Target, a DUF3887 domain-containing protein from Cytophagales: MKTILFSGILWLLAATCFGQSSDMELTNKLKEKIALACKLTDKDQIQRMQELHQTLFKKIDKTLEGPASYELVFQKPDSTLSKDLFEFIQFERLCCPWLRFQLTFSPGDGPVLLRMGDSVETKEMVYLVMELDKLPNKH

Starting binder, a 117-residue nanobody: QVQLVESGGGLVQAGDSLRLSCAASGRTYFGLVAGWFRQAPGKERERVASILSVLGSTDYADSVKGRFTISRDNAKRTLYLQMNTLKPEDTAVYYCAAIQARRGTYWGQGTQVTVSS

The two are predicted to dock like this:
Amino acid sequence: MKTILFSGILWLLAATCFGQSSDMELTNKLKEKIALACKLTDKDQIQRMQELHQTLFKKIDKTLEGPASYELVFQKPDSTLSKDLFEFIQFERLCCPWLRFQLTFSPGDGPVLLRMGDSVETKEMVYLVMELDKLPNKH
Amino acid sequence: QVQLVESGGGLVQAGDSLRLSCAASGRTYFGLVAGWFRQAPGKERERVASILSVLGSTDYADSVKGRFTISRDNAKRTLYLQMNTLKPEDTAVYYCAAIQARRGTYWGQGTQVTVSS
């Protein structure tokens, strides 16, 4: 199977043409459906979304798994984090309108939390779409 | 642990209907995609029908379109396959499958469907 590792799933979801097992075929059809539904088609906006994904990915201190969601912890938020998170969420909602986002700002300079998902099914999608398998402290 | 248990198979005559059920037991859920597969003797396992858990879209093999309907009941954690206008070529062992993002694909034990002419 060929997988594009450095780009967000939203831009690079494409079905492979190689022979595949039945479960891989179903996963590829899901990725294709997400890509076809994505309203983010402008090249500059797609590039900006990819940059945001990588920038935010580097700032994640840990991922908390709940029964219906994943929560990203930004332990020491810098001065640009809030702006970048709002922009990221605006782009993500164009491709994943089914996804619930919740931001929590702790008092003062305390942690910022981004919770994604509101069901076991959307939690599964978050794992796939946000490529959580590639985080150093996954699970 | 993930457990999928199929039921509803049996021996029927051509033209009959049959409804298969797949129960997700314990803390099991259907994940990203749930589906039905079948395998006839001497043939490779083939996809019959699938449903996307969040998006709700369904997909069917050409050989069953218009005759089979996949559906799910999330409250009961059960996946269904309604099979109408059964033909002898539908004879196979039918398997329920769930694809989970972290744990991969889970299969049920299979249930035999035999359609006599």

Residues are numbered sequentially along each chain, not by an antibody scheme. The site is mostly helical. One target stretch, Ser22 to Ala37, presents Leu26 and Leu30 alongside Lys29 and Lys33. Another, Val120 to Leu128, presents Met125 and Tyr127 alongside Glu121 and Glu124. The target's Trp98 lies in a loop and its Glu65 on a strand.

All structures and effects on binding here are computational calls from a modelled interface, not measurements. Each round modifies the parent, the best design so far.

## Round 1: R102V

My guess is that R102V weakens binding. In CDR3, Arg102 forms a salt bridge with target Glu65 and lies against target Tyr127. Valine keeps the tyrosine contact but is short and uncharged, so losing the bridge is the likely cost. The parent stands.

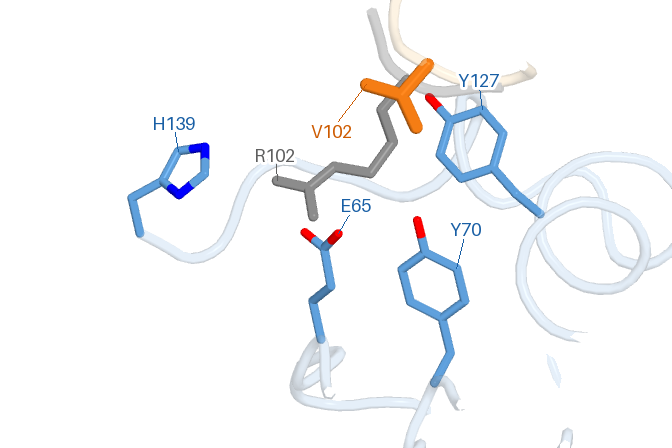
R102V near target Glu65 and Tyr127, with the old side chain gray, the new one orange and target residues blue. Only one of the repeated predictions is pictured each time, with dashes for its possible hydrogen bonds; the description keeps to bonds found in a majority of the models.

## Round 2: L52F

The L52F variant is predicted to gain affinity. In CDR2, Leu52 touches target Leu30 and Lys33; phenylalanine keeps both and also reaches Lys29. Lysine has a long hydrocarbon stem beneath its charge, which probably makes a good surface for the ring. This becomes the parent.

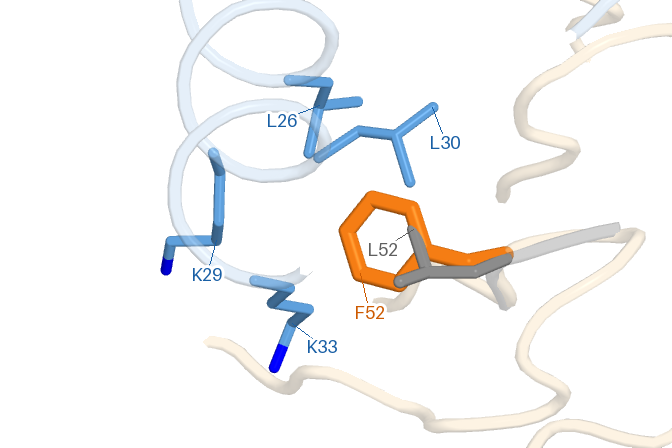
L52F with target Lys29, Leu30 and Lys33.

## Round 3: L32P/L55F

Against the parent, L32P/L55F is predicted to make a better binder. In CDR1, Pro32 keeps leucine's contacts with target Leu30, Glu124 and Met125, trading Leu128 for Glu121. In CDR2, Leu55 touches only target Leu30, whereas Phe55 settles among Lys33, Ile34, Ala37, Trp98 and Met125, a largely nonpolar patch suited to an aromatic ring.

Elsewhere, binder Arg47 gains a salt bridge to target Glu25, and binder Thr105 loses a hydrogen bond to target Asp23. This round cannot divide the credit between the replacements. Both carry forward.

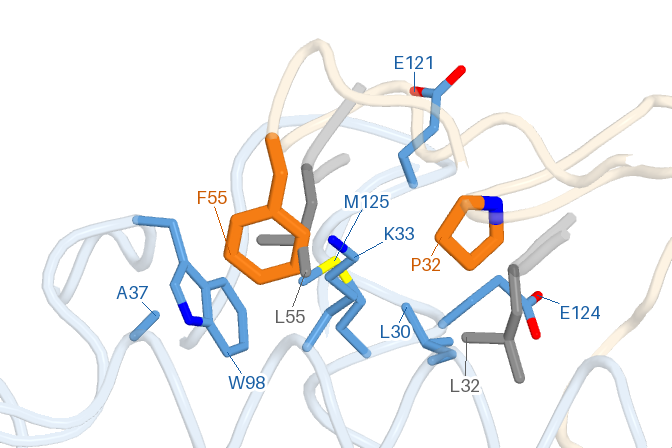
L55F and L32P with target Leu30, Lys33, Ala37, Trp98, Glu121, Glu124 and Met125.

## Round 4: Y29S/A34D/S53V/I99F

I expect Y29S/A34D/S53V/I99F to strengthen binding. In CDR3, Phe99 extends isoleucine's contact with target Leu26 to Thr27 and Leu30. In CDR2, Val53 rests against target Glu121, which serine only grazes.

In CDR1, Ser29 gives up tyrosine's hydrogen bond to target Glu124 and most of its packing, while Asp34, like alanine, hardly meets target Leu26. The added nonpolar contact plausibly outweighs the loss, though no replacement is isolated. All four enter the new parent.

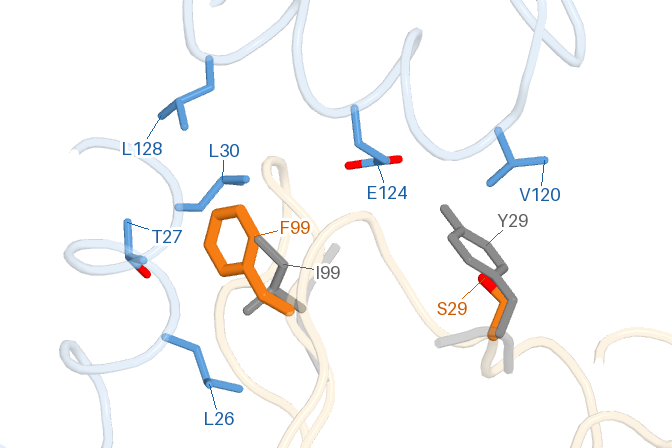
I99F and Y29S with target Leu26, Thr27, Leu30, Val120 and Glu124.

## Round 5: F52M

The F52M variant should roughly keep its predicted affinity. Methionine covers the same target residues, Lys29, Leu30 and Lys33, although binder Phe55 slips off target Ala37. This suggests that position 52 needs nonpolar reach more than aromaticity. The parent keeps Phe52.

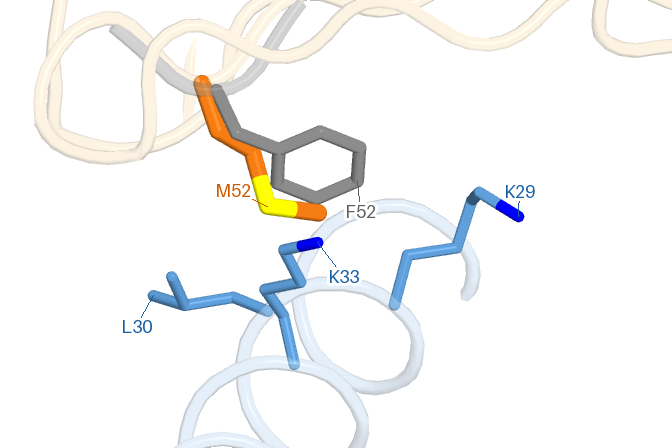
F52M with target Lys29, Leu30 and Lys33.

## Round 6: P32F

Relative to the parent, P32F is predicted to give a much poorer binder. Phenylalanine retains proline's partners and adds target Leu128. Binder Trp107 gains contact with target Asp23, but binder Phe99 loses target Leu30. The bulky ring may crowd its neighbours, or the loop may need proline's constrained backbone. Pro32 stays.

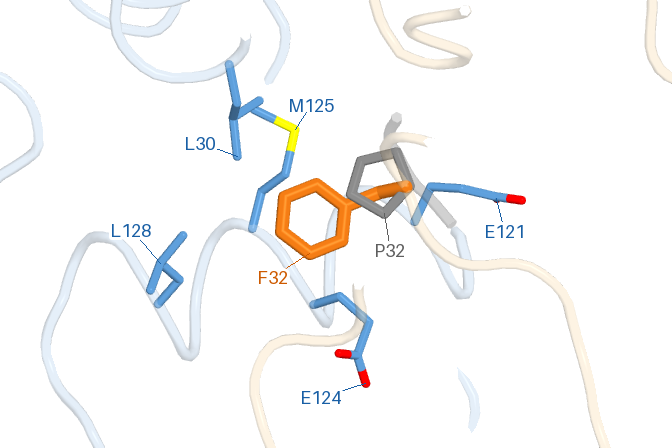
P32F with target Leu30, Glu121, Glu124, Met125 and Leu128.

## Round 7: P32I/Q100D

My prediction is that P32I/Q100D weakens binding. Ile32 touches the same target residues as proline. In CDR3, Gln100 only skims target Glu124, and aspartate puts a like charge beside it. Binder Val54 also loses target Met125, while binder Phe99 picks up Leu128. Repulsion and the loss of proline are both plausible causes. Neither replacement is kept.

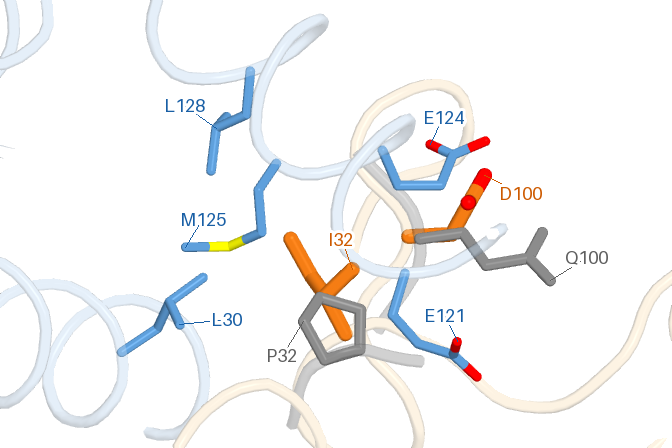
P32I and Q100D with target Leu30, Glu121, Glu124, Met125 and Leu128.

## Round 8: G35A/S50N/A97Y/R102L

The G35A/S50N/A97Y/R102L variant loses affinity in the model. Binder positions 35, 50 and 97 all sit at the fringe of target Leu26. Ala35 stays marginal, Asn50 makes fuller contact, and Tyr97 meets both Leu26 and Asp23.

Leu102 keeps target Tyr127 and adds a backbone hydrogen bond to Glu124, but cannot pair with Glu65. Binder Arg47 also loses its bridge to target Glu25. The lost charge pairs may outweigh the new packing. The parent is unchanged.

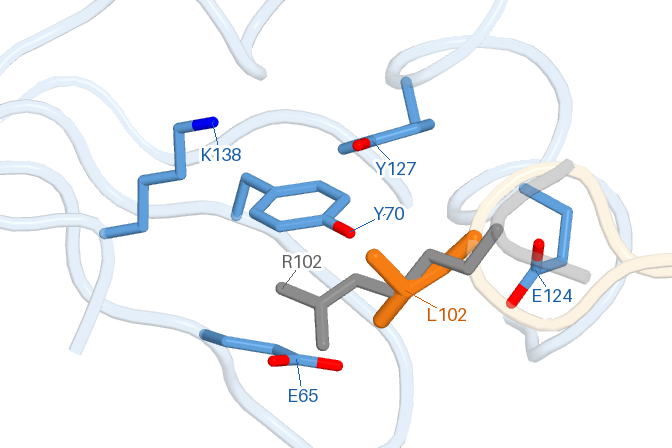
R102L with target Glu65, Tyr70, Glu124 and Tyr127.

## Round 9: G35F/R102W

Compared with the parent, G35F/R102W is predicted to yield a far poorer binder, and the nanobody docks differently. Phe35 meets target Ile46 instead of lying near Leu26. Trp102 abandons target Glu65 and Tyr127 for a patch that includes His53, Phe57, Ile60, Phe88, Met130 and Leu135.

These contacts belong to another pose, so they do not add to the original interface. Either bulky ring could be responsible for the move, and both are dropped.

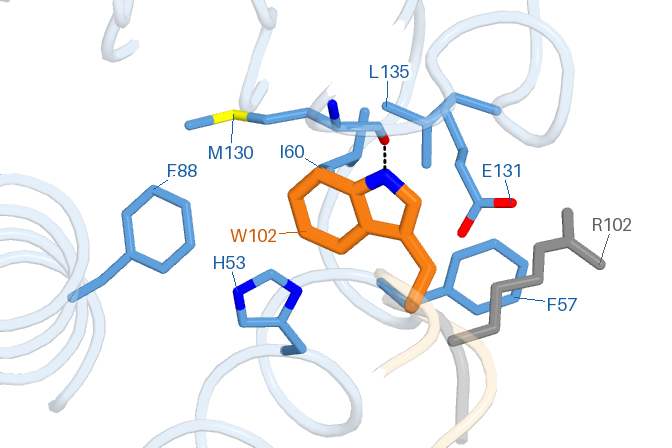
R102W with target His53, Phe57, Ile60, Phe88 and Met130, the old binder laid onto the new pose.

## Round 10: G31N

My expectation is that G31N weakens binding. Both residues at this CDR1 position make only glancing contact with target Glu121, so the contacts do not explain the result. Glycine may allow a backbone shape the loop needs. Gly31 remains.

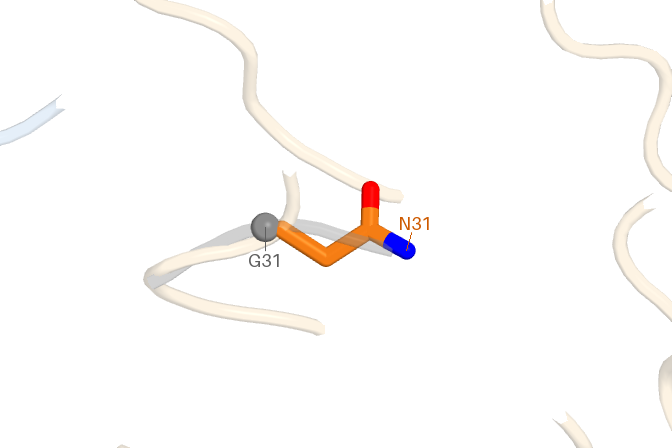
G31N, with no target residue close enough to be drawn.

## Round 11: P32I/G35S/V54P/F55L

The P32I/G35S/V54P/F55L variant is expected to lose affinity. Ile32 keeps proline's partners, and Ser35 remains peripheral to target Leu26. Pro54 loses valine's contact with target Glu121, and Leu55 loses the ring's contacts with target Ala37 and Met125.

Binder Asp59 gains a salt bridge to target Lys33, but binder Phe37 and Phe99 both shed contacts. Thinner packing is a reasonable explanation, though it cannot be pinned on one replacement. The parent stands.

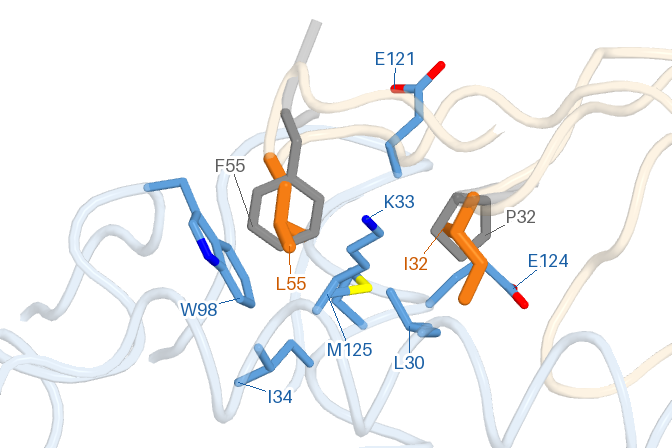
F55L and P32I with target Leu30, Lys33, Ile34, Trp98 and Met125.

## Round 12: P32L/V33Y

Against the parent, P32L/V33Y is predicted to leave a much poorer binder. Both CDR1 positions lose target Leu30, and Tyr33 retains only Leu26. Binder Val54 loses target Thr122, and binder Phe99 loses Thr27. Larger side chains here may keep the loop from seating closely. Neither carries forward.

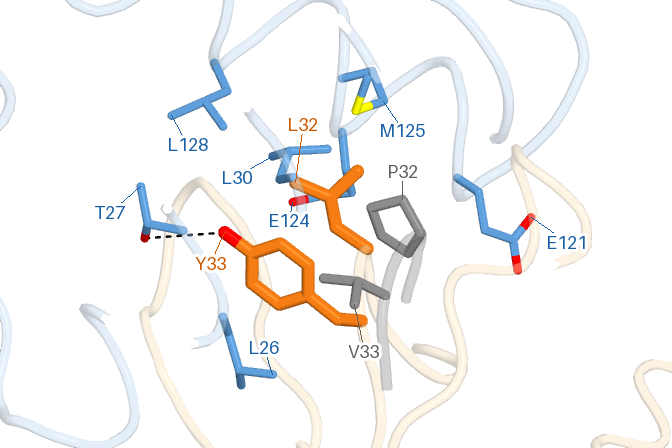
P32L and V33Y with target Leu26, Leu30, Glu121, Glu124 and Met125.

## Round 13: A101P

My guess is that A101P leaves binding about the same. In CDR3, Ala101 touches target Tyr127 and Glu124, hydrogen-bonding to the latter through its backbone. Proline, which has no backbone NH, loses that bond and swaps Tyr127 for Leu128. The backbone of binder Arg102 now bonds to Glu124, which may compensate. The parent keeps Ala101.

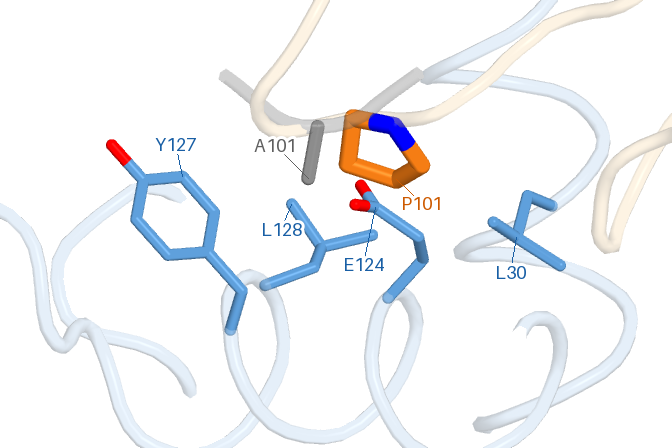
A101P with target Glu124, Tyr127 and Leu128.

## Round 14: P32L

The P32L variant has lower predicted affinity. Leucine touches the same target residues as proline, while binder Arg47 loses its bridge to target Glu25 and binder Phe99 gains target Leu128. This lone reversion shows that the model prefers proline in this parent, perhaps for its compactness or its hold on loop shape. Pro32 stays.

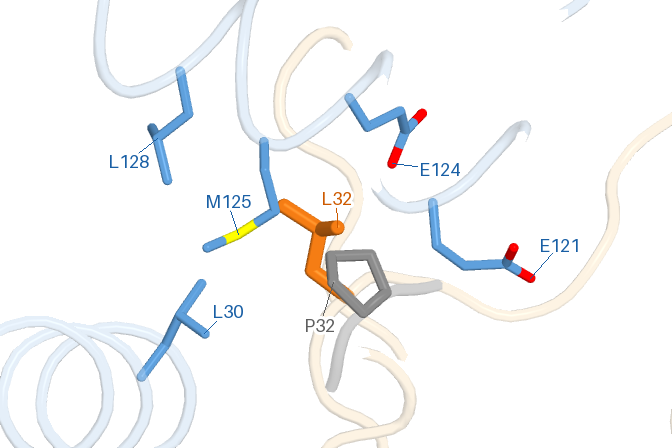
P32L with target Leu30, Glu121, Glu124 and Met125.

## Round 15: P32L/V33L/F52L/F55L

Beside the parent, P32L/V33L/F52L/F55L is predicted to be a far poorer binder. Leu32 loses target Glu121, Leu52 loses target Lys29, and Leu55 loses target Ile34 and Met125. Leu33 adds target Lys29, and binder Asp59 forms a salt bridge with target Lys33. These gains apparently cannot offset undoing the replacements of rounds 2 and 3 together. The variant is dropped.

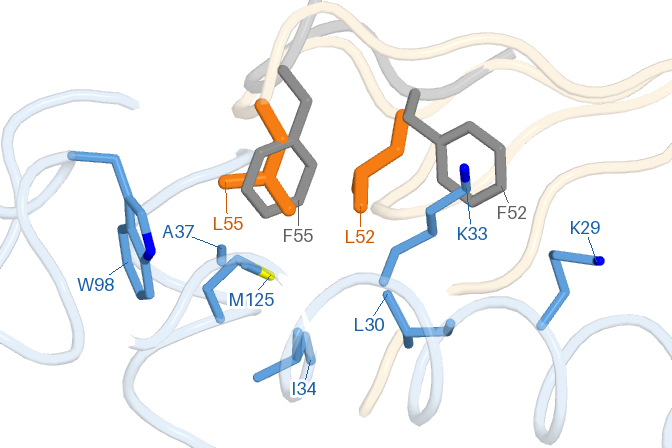
F55L and F52L with target Lys29, Leu30, Lys33, Ile34, Trp98 and Met125.

## The best design

The best design is the round 4 parent, Y29S/L32P/A34D/L52F/S53V/L55F/I99F. It is predicted to bind far better than the start, with a confidently modelled interface.

Final sequence: QVQLVESGGGLVQAGDSLRLSCAASGRTSFGPVDGWFRQAPGKERERVASIFVVFGSTDYADSVKGRFTISRDNAKRTLYLQMNTLKPEDTAVYYCAAFQARRGTYWGQGTQVTVSS

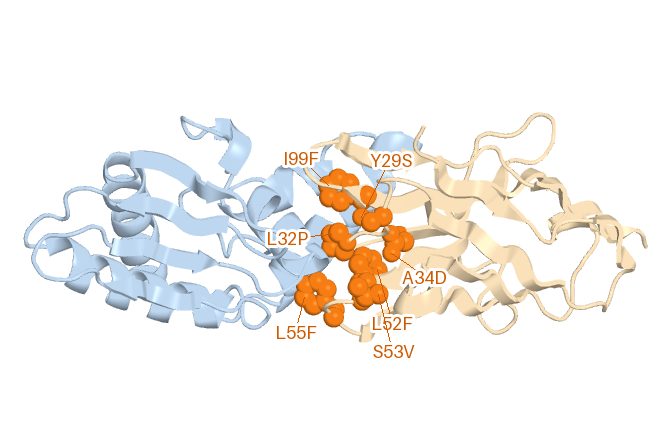
The whole final complex, with the target pale blue, the binder pale orange and side chains that differ from the start as orange spheres.

## What this target wants

The predictions favor a nonpolar core spanning both helical stretches. Binder position 52 suits phenylalanine or methionine across target Lys29, Leu30 and Lys33. Binder Val54 and Phe55 cover target Trp98 and Met125, and binder Val33 and Phe99 cover target Leu26 and Leu30, though these are never tested singly. In CDR1, the predictions favor Gly31 and compact, rigid Pro32.

Around the core, they favor Arg102 paired with target Glu65. The final model also pairs binder Arg47, Asp59 and Arg72 with target Glu25, Lys29 and Glu121, respectively.

They disfavor larger residues at binder position 32 and giving up Arg102. On the weaker evidence of combined replacements, they also argue against bulk at binder positions 33 and 35, leucine at 55, and an acidic side chain beside target Glu124.